The target was an ASCH domain-containing protein, and the sequence used may represent a single domain of it. The binding site lay on a surface formed by several strands, a short stretch of helix and the adjoining loops. The binder was a nanobody of 114 residues, numbered sequentially along its chain rather than by an antibody convention.

Target sequence: MNQKELIPNPEDRIMCVKVGKVKRENLYEMTRKYWKVDIIRARRATHVLAIVNGIVEEVYNPVDWKYTEDPKHIGRCEFLGVEDEHTTYIGKDVSAFYGKSQNPVKYINM

Starting nanobody: QVQLQESGGGLVQAGGSLRLSCAASGSVTNIYRAGWYRQAPGKQREFVAISLNDLIFYAGSVKGRFTISRDNAKNTVYLQMNSLEPEDTAVYYCNVLASGGGYWGQGTQVTVSA

Predicted starting complex, target first:
Amino acid sequence: MNQKELIPNPEDRIMCVKVGKVKRENLYEMTRKYWKVDIIRARRATHVLAIVNGIVEEVYNPVDWKYTEDPKHIGRCEFLGVEDEHTTYIGKDVSAFYGKSQNPVKYINM
Amino acid sequence: QVQLQESGGGLVQAGGSLRLSCAASGSVTNIYRAGWYRQAPGKQREFVAISLNDLIFYAGSVKGRFTISRDNAKNTVYLQMNSLEPEDTAVYYCNVLASGGGYWGQGTQVTVSA
Repeated sequence: MNQKELIPNPEDRIMCVKVGKVKRENLYEMTRKYWKVDIIRARRATHVLAIVNGIVEEVYNPVDWKYTEDPKHIGRCEFLGVEDEHTTYIGKDVSAFYGKSQNPVKYINM
Repeated sequence: QVQLQESGGGLVQAGGSLRLSCAASGSVTNIYRAGWYRQAPGKQREFVAISLNDLIFYAGSVKGRFTISRDNAKNTVYLQMNSLEPEDTAVYYCNVLASGGGYWGQGTQVTVSA
């Protein structure tokens, strides 16, 4: 099956997060925490894309971001969100947006 | 361009009620998310009640006591706060995420005395 490159809608403020190479249970919990990000920037995101092996596996709409209270992850952020049931992004390839970057977090339109 | 102004805060006894208002000045288009946040001394800002598209979310500590509503004719978001507790004491902020970006009000103090 050919995977098409992600074509972002211009109104969507997208945060992509790499959550691994193999899809695992509880993808929401893997995607929502614990990210070292600028919380002010993160709060402007309309879409968070869970990336598994370069492919969008799920899309969430963040409701709120906070600094995590877990002492093992001081300074990192987490969000509360819901699945985006109307998305067309699932299955799209985001590898070109990351290029050779080692950063698990990539922003699009923001 | 867009400015948000909260009002309706103040001092109230435990068990009382307050209604917060957040009025937007300027043109606000394509609102994605709007709601209320609060920050108590020594704590991080936390969400209270959020309208995201057609969905409404409440923090667990306020569910059943607080109600978010909106008057589109007045371009105003409200937070009705009932059965107030001393732990609700905080500065309350209005936030709007729209096509022009994210906007915050200056905050309004709510103090709940025992």

All structures and outcomes described here were computed predictions, not laboratory measurements.

In the starting model, the nanobody's I50, L52 and F57 in CDR2 gathered around target V63. From CDR1, Y32 and R33 formed hydrogen bonds to the target backbone, while CDR3 lay against target R13 and R44. The framework also took part, with Q44 against target Y67 and F47 against target D64 and L80. Each candidate was made from, and compared with, the best design so far, called the reference.

## Candidate 1: positions 32, 53 and 55

The first candidate combined Y32→F in CDR1 with N53→K and L55→R in CDR2. Y32 had rested on target T46 and hydrogen-bonded to its backbone, N53 had no stable partner, and L55 only grazed target V82.

The combination was predicted to boost binding and became the reference. F32 gave up the hydrogen bond but lay against target T46, H47 and N61. R55 formed a salt bridge with target E85 and a hydrogen bond to the backbone of E83, whereas K53 remained unengaged. Elsewhere, binder N30 gained a hydrogen bond to target E11, and binder Y37 engaged target V63 and D64. Binder R33 lost its bond to target R43, and binder F57 left target V63. A better-seated ring and a positive charge facing an acidic patch were both plausible contributors, but their effects could not be separated.

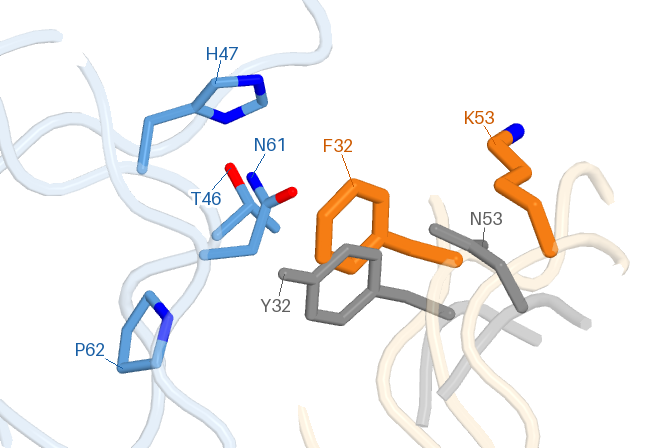
The Y32→F and N53→K mutations near target T46, H47, N61 and P62, with old side chains in gray, new ones in orange and target residues in blue. Each close-up shows one of several predicted models, with close polar atoms joined by dashes; the text goes by what most predictions agree on, which may be fewer bonds.

## Candidate 2: position 98

The single mutation A98→G removed a methyl group from a CDR3 residue whose backbone hydrogen-bonded to target R13.

This was predicted to diminish binding, and the reference was retained. G98 kept the backbone bond, but binder N30 lost its hydrogen bond to target E11. Since glycine allows more backbone conformations than alanine, a looser CDR3 may have unsettled the neighbouring contacts.

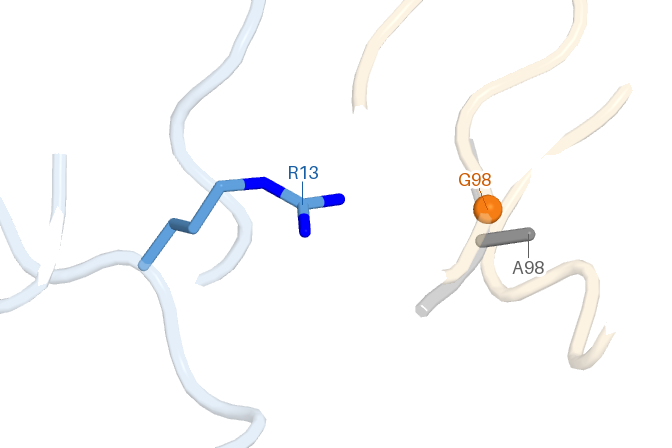
The A98→G mutation beside target R13.

## Candidate 3: positions 97 and 102

Two CDR3 side chains were enlarged by L97→W and G102→V. L97 had lain against target R44 and T46, and G102 had only brushed target R44.

The pair was predicted to diminish binding and was discarded. W97 added a contact with target A45, V102 lightly touched target R13, and binder R33 gained a bond to the backbone of target V63. However, binder F32 came away from target T46 and H47, and the bond from binder N30 to target E11 disappeared. The bulky indole may have displaced CDR1 from their shared surface around T46, although the valine could also have contributed.

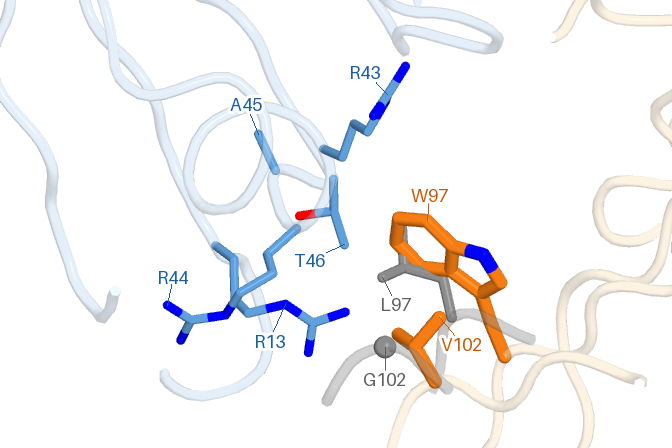
The L97→W and G102→V mutations with target R13, R43, R44, A45 and T46.

## Candidate 4: positions 33, 55 and 97

R33→W, R55→H and L97→S altered all three CDRs. R33 had bonded to the backbone of target P62 and leaned on V63, R55 had engaged target E83 and E85, and L97 had covered target R44 and T46.

Predicted binding was greatly diminished, so the reference stood. The model could not place the nanobody reliably, leaving no new contacts to interpret. Tryptophan lacks arginine's flexible reach, histidine is short and mostly uncharged, and serine offers little nonpolar surface. Any of these differences could have been responsible.

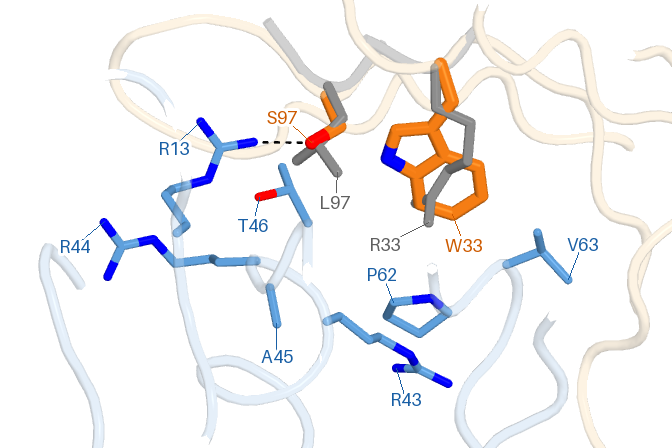
The R33→W and L97→S mutations with target R13, R43 to T46, P62 and V63.

## Candidate 5: positions 54 and 99

This candidate paired D54→G in CDR2 with S99→P in CDR3. D54 had no consistent target contact, and S99 made only glancing contact with target R13 in the reference.

Together they were predicted to boost binding, and both were carried forward. P99 lay against target E11 and formed a backbone hydrogen bond to R13, while binder F47 added a contact with target V63. G54 remained out of contact. Proline may have stiffened CDR3 in a suitable shape, and removing the aspartate may have eased the CDR2 turn or reduced repulsion from the target's acidic patch. Neither mutation was tested alone.

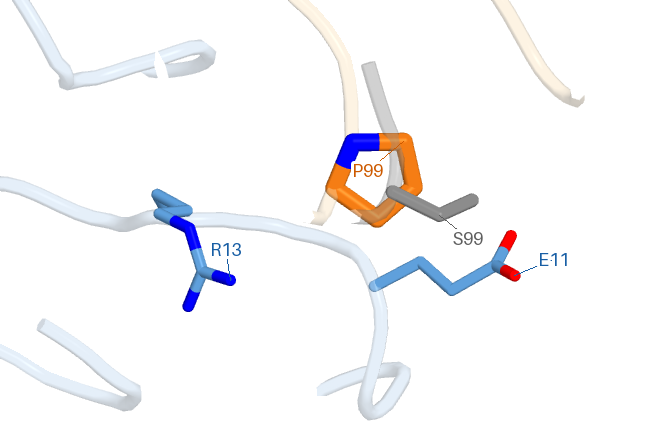
The S99→P mutation beside target E11 and R13.

## Candidate 6: position 100

G100→S added a small polar side chain to CDR3, where the glycine had just skimmed target R13.

The mutation was predicted to boost binding, making this candidate the new reference. S100 had no persistent target partner, so the contacts did not explain the gain. Reduced loop flexibility was one possible cause.

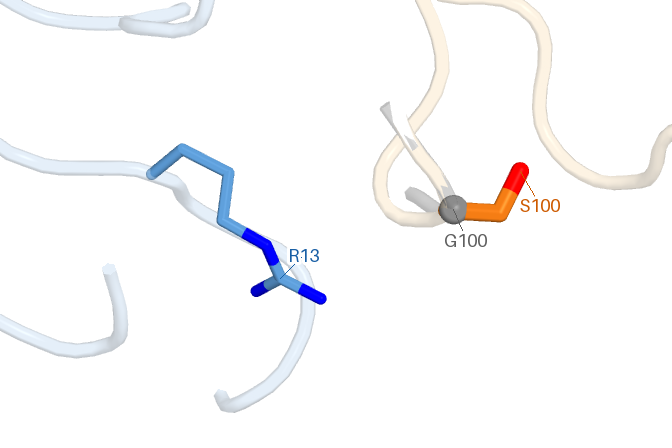
The G100→S mutation near target R13.

## Candidate 7: positions 33 and 99

R33→E reversed a charge in CDR1, and P99→N replaced the proline in CDR3. R33 had contacted target P62 and V63, and P99 had contacted target E11 and R13.

The pair was predicted to diminish binding sharply and was not kept. No dependable binding geometry emerged. Glutamate cannot donate a hydrogen bond to a backbone carbonyl as arginine can, and asparagine would release the proline's restraint on the loop. Either loss might have accounted for the result.

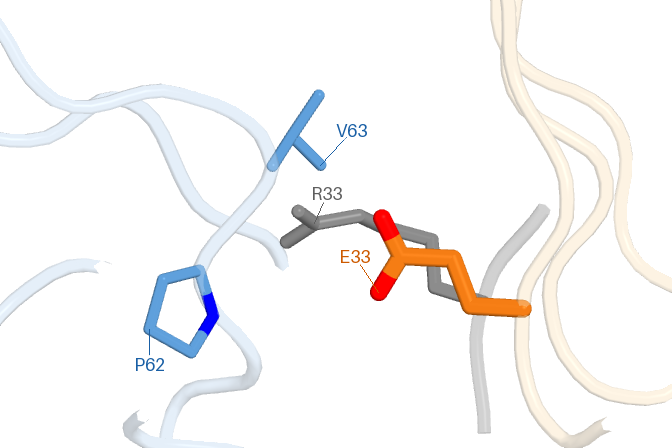
The R33→E mutation, laid onto the earlier design's pose, with target P62 and V63.

## Candidate 8: positions 32 and 97

F32→L and L97→F moved an aromatic ring from CDR1 to CDR3. F32 had contacted target T46, H47 and N61, and L97 had contacted target R44 and T46.

The exchange was predicted to diminish binding greatly, leaving the reference in place. F97 additionally reached target A45, but L32 held only T46. Binder N30 no longer rested on target E11, nor binder F47 on target V63. The extra surface at position 97 apparently could not replace what had been lost.

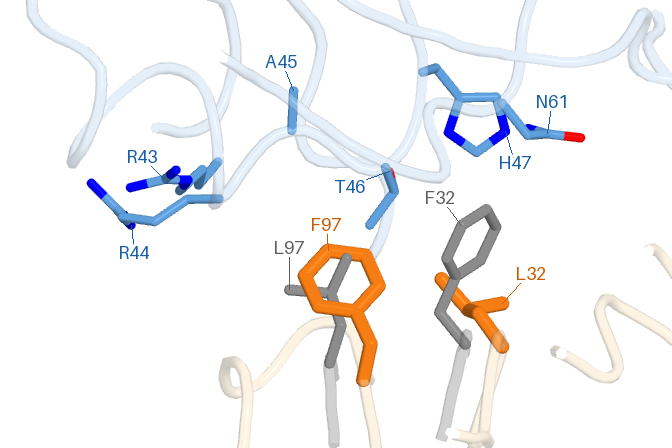
The L97→F and F32→L mutations with target R43 to H47 and N61.

## Candidate 9: position 32

F32→L was next made alone, replacing the ring that spanned target T46, H47 and N61.

A large fall in binding was predicted, and the leucine was rejected. L32 again touched T46 but neither H47 nor N61, with no other contacts changing. This mutation was therefore sufficient for a severe predicted loss. Hydrophobicity alone seemed inadequate here, probably because the site called for the breadth of a flat ring.

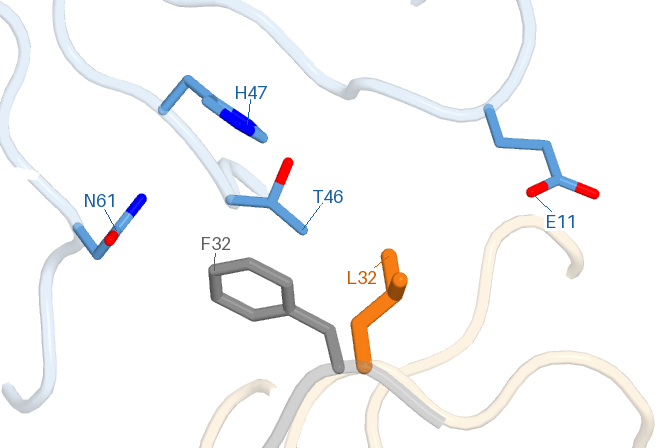
The F32→L mutation with target E11, T46, H47 and N61.

## Candidate 10: positions 32, 55 and 99

F32→Y, R55→L and P99→S restored three starting residues. In the reference, F32 lay on target T46, H47 and N61, R55 engaged target E83 and E85, and P99 met target E11 and R13.

The reversions were predicted to diminish binding substantially and were set aside. Y32 recovered its bond to the backbone of target T46 but left H47 and N61, suggesting that the hydroxyl seated the ring differently. L55 had no lasting partner, and S99 kept only the backbone bond to target R13. Binder N30 lost target E11, and binder Y37 lost target D64. A new salt bridge from binder K53 to target D84 did not compensate, nor did the return of the starting contacts from binder R33 and F57 to target R43 and V63, respectively. The three residues appeared valuable as a group, though their shares remained unresolved.

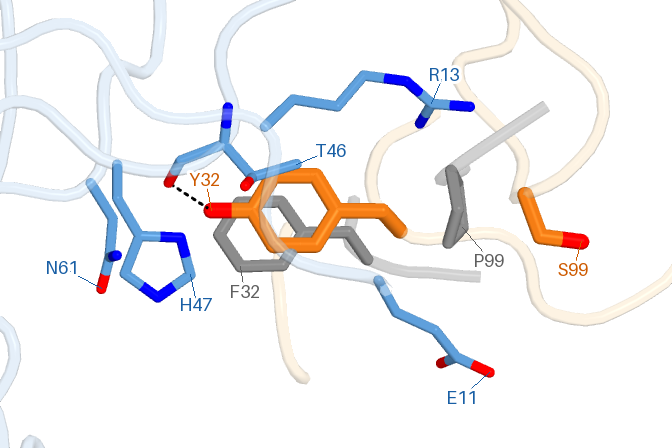
The F32→Y and P99→S mutations with target E11, R13, T46, H47 and N61.

## Candidate 11: positions 57 and 97

F57→E changed the CDR2 ring that rested on target V82, and L97→V shortened the side chain lying on target R44 and T46.

These mutations were predicted to diminish binding severely, and the reference was unchanged. The complex could not be modelled with confidence. A carboxylate would be a poor partner for the nonpolar V82, especially near the target's acidic residues, and valine at position 97 may have had too little reach.

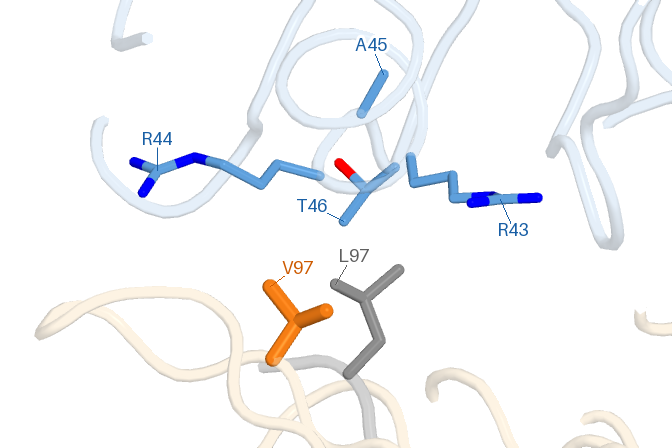
The L97→V mutation with target R43, R44, A45 and T46.

## Candidate 12: positions 55 and 57

R55→T and F57→D both fell in CDR2, where R55 had bound target E83 and E85 and F57 had covered target V82.

Binding was again predicted to be greatly diminished, and neither mutation was retained. No reliable pose was obtained. The pair removed a positive charge and added a negative one opposite an acidic stretch, so both electrostatics and lost nonpolar contact were likely causes.

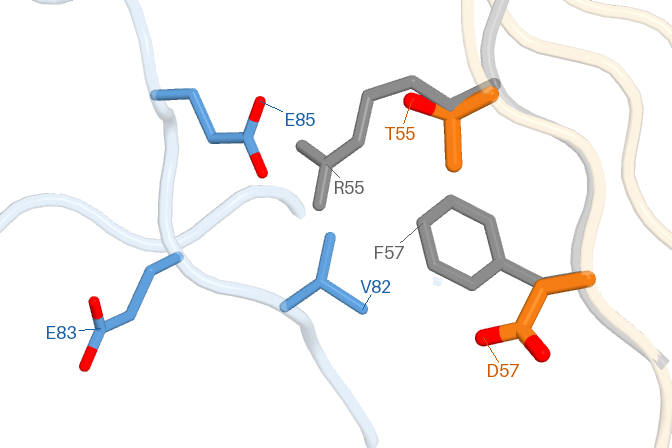
The R55→T and F57→D mutations, laid onto the earlier design's pose, with target V82, E83 and E85.

## Candidate 13: positions 30, 33 and 57

This candidate carried N30→H, R33→V and F57→D. N30 had hydrogen-bonded to target E11, R33 had contacted target P62 and V63, and F57 had lain on target V82.

The set was predicted to diminish binding steeply and was dropped. The nanobody's placement was too uncertain to assign contacts. Valine could not reproduce the arginine's side-chain hydrogen bond, and aspartate again put a charge opposite V82. With these changes present, the effect of H30 could not be judged.

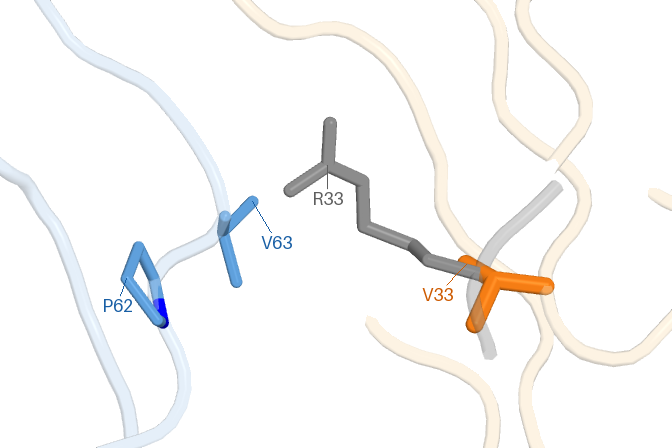
The R33→V mutation, laid onto the earlier design's pose, with target P62 and V63.

## Candidate 14: positions 32 and 97

F32→L was combined with L97→I. The phenylalanine had spanned target T46, H47 and N61, and the original leucine had rested on target R44 and T46.

The prediction was for much diminished binding, so the reference held. I97 preserved the contacts of L97, but L32 shifted to target E11 and R13, and binder N30 lost E11. Binder R33 left target V63 and gained backbone bonds to target R43 and A45, while binder L52 reached target T46. This rearrangement suggested that the phenyl ring helped anchor CDR1. Because F32→L was costly alone, little could be concluded about isoleucine.

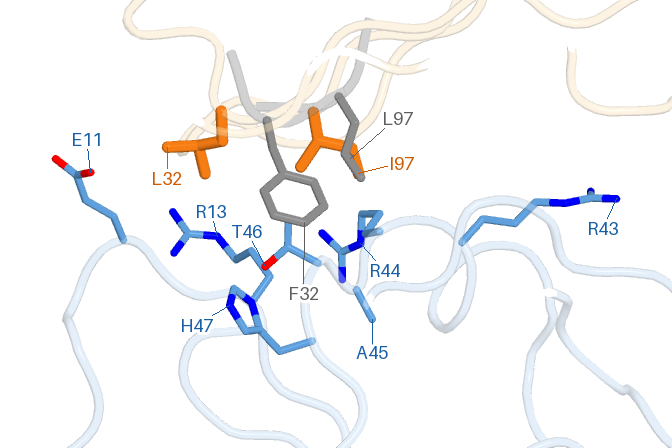
The L97→I and F32→L mutations with target E11, R13 and R43 to H47.

## Candidate 15: positions 34 and 57

A34→M enlarged a CDR1 residue with no regular target contact, while F57→V reduced the side chain resting on target V82.

Predicted binding was essentially unchanged, and the reference was kept. M34 stayed out of the interface, V57 still met target V82, and binder R55 also came to rest on V82. Position 57 therefore seemed to tolerate a smaller nonpolar residue, at least alongside M34.

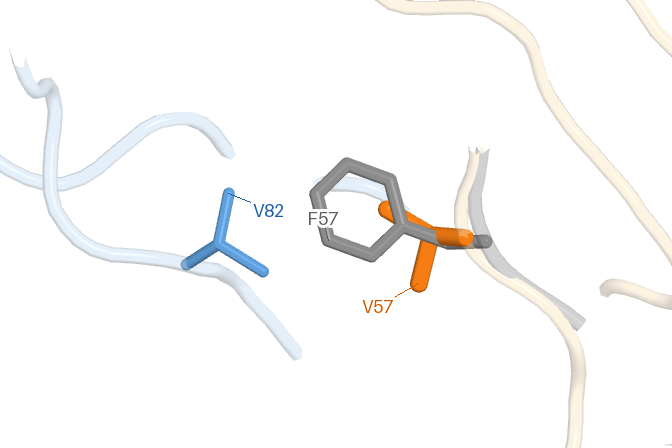
The F57→V mutation beside target V82.

## Candidate 16: position 52

L52→I changed the branching of a CDR2 side chain that lay against target N61 in the reference.

The mutation was predicted to leave binding about the same and was not adopted. I52 made only light contact with target N61, P62, V63 and V82. The precise shape of this side chain appeared to matter little between the two isomers.

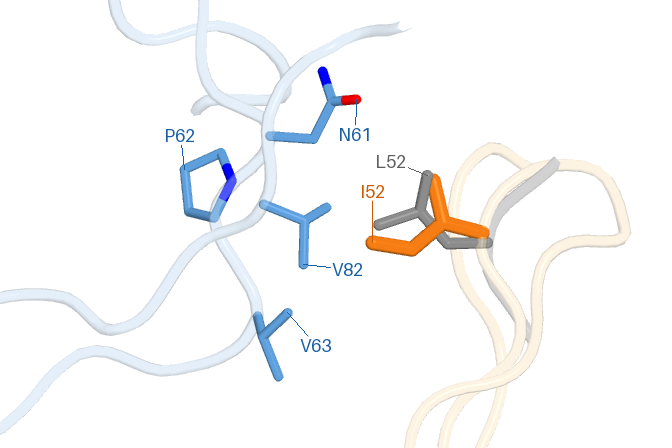
The L52→I mutation with target N61, P62, V63 and V82.

## The final design and its site

The best design was candidate 6, which carried Y32→F, N53→K, D54→G, L55→R, S99→P and G100→S. Its interface was modelled with confidence, and its predicted binding was far better than that of the starting nanobody.

Final nanobody: QVQLQESGGGLVQAGGSLRLSCAASGSVTNIFRAGWYRQAPGKQREFVAISLKGRIFYAGSVKGRFTISRDNAKNTVYLQMNSLEPEDTAVYYCNVLAPSGGYWGQGTQVTVSA

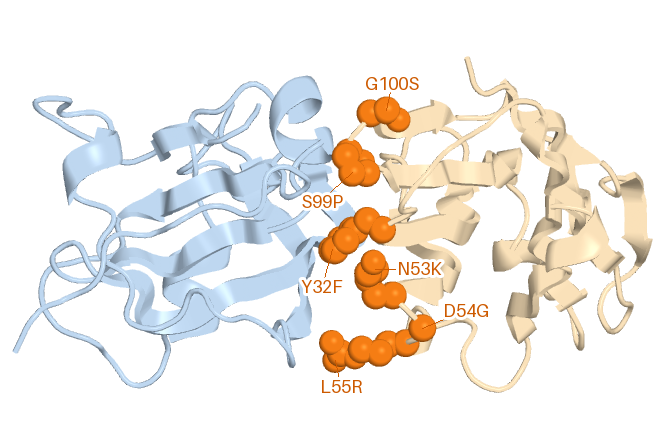
The whole final complex, with the target in pale blue, the binder in pale orange and side chains that differ from the start as orange spheres.

The predictions most clearly favored phenylalanine at binder position 32, spanning target T46, H47 and N61. They also supported a long, positive side chain at 55 facing target E83 and E85, and retention of R33 against target P62 and V63, although neither was varied alone. In CDR3 they favored leucine at 97 on target R44 and T46, followed by A98, P99 and S100, a sequence that may have steadied the loop beside target E11 and R13.

Nonpolar residues suited binder position 57, opposite target V82, and position 52, near target N61, with some latitude in shape. Binder N30 bonded to target E11, while Y37, Q44, F47 and I50 completed the interface along target V63, D64, Y67 and L80. Binder R45 remained close to the like-charged target R43, a possible liability that was not tested.

The predictions argued directly against leucine at binder position 32 and glycine at 98 or 100. On evidence from combined mutations only, they also disfavored acidic residues at 33 or 57, loss of the positive charge at 55, and either aromatic or smaller side chains at 97.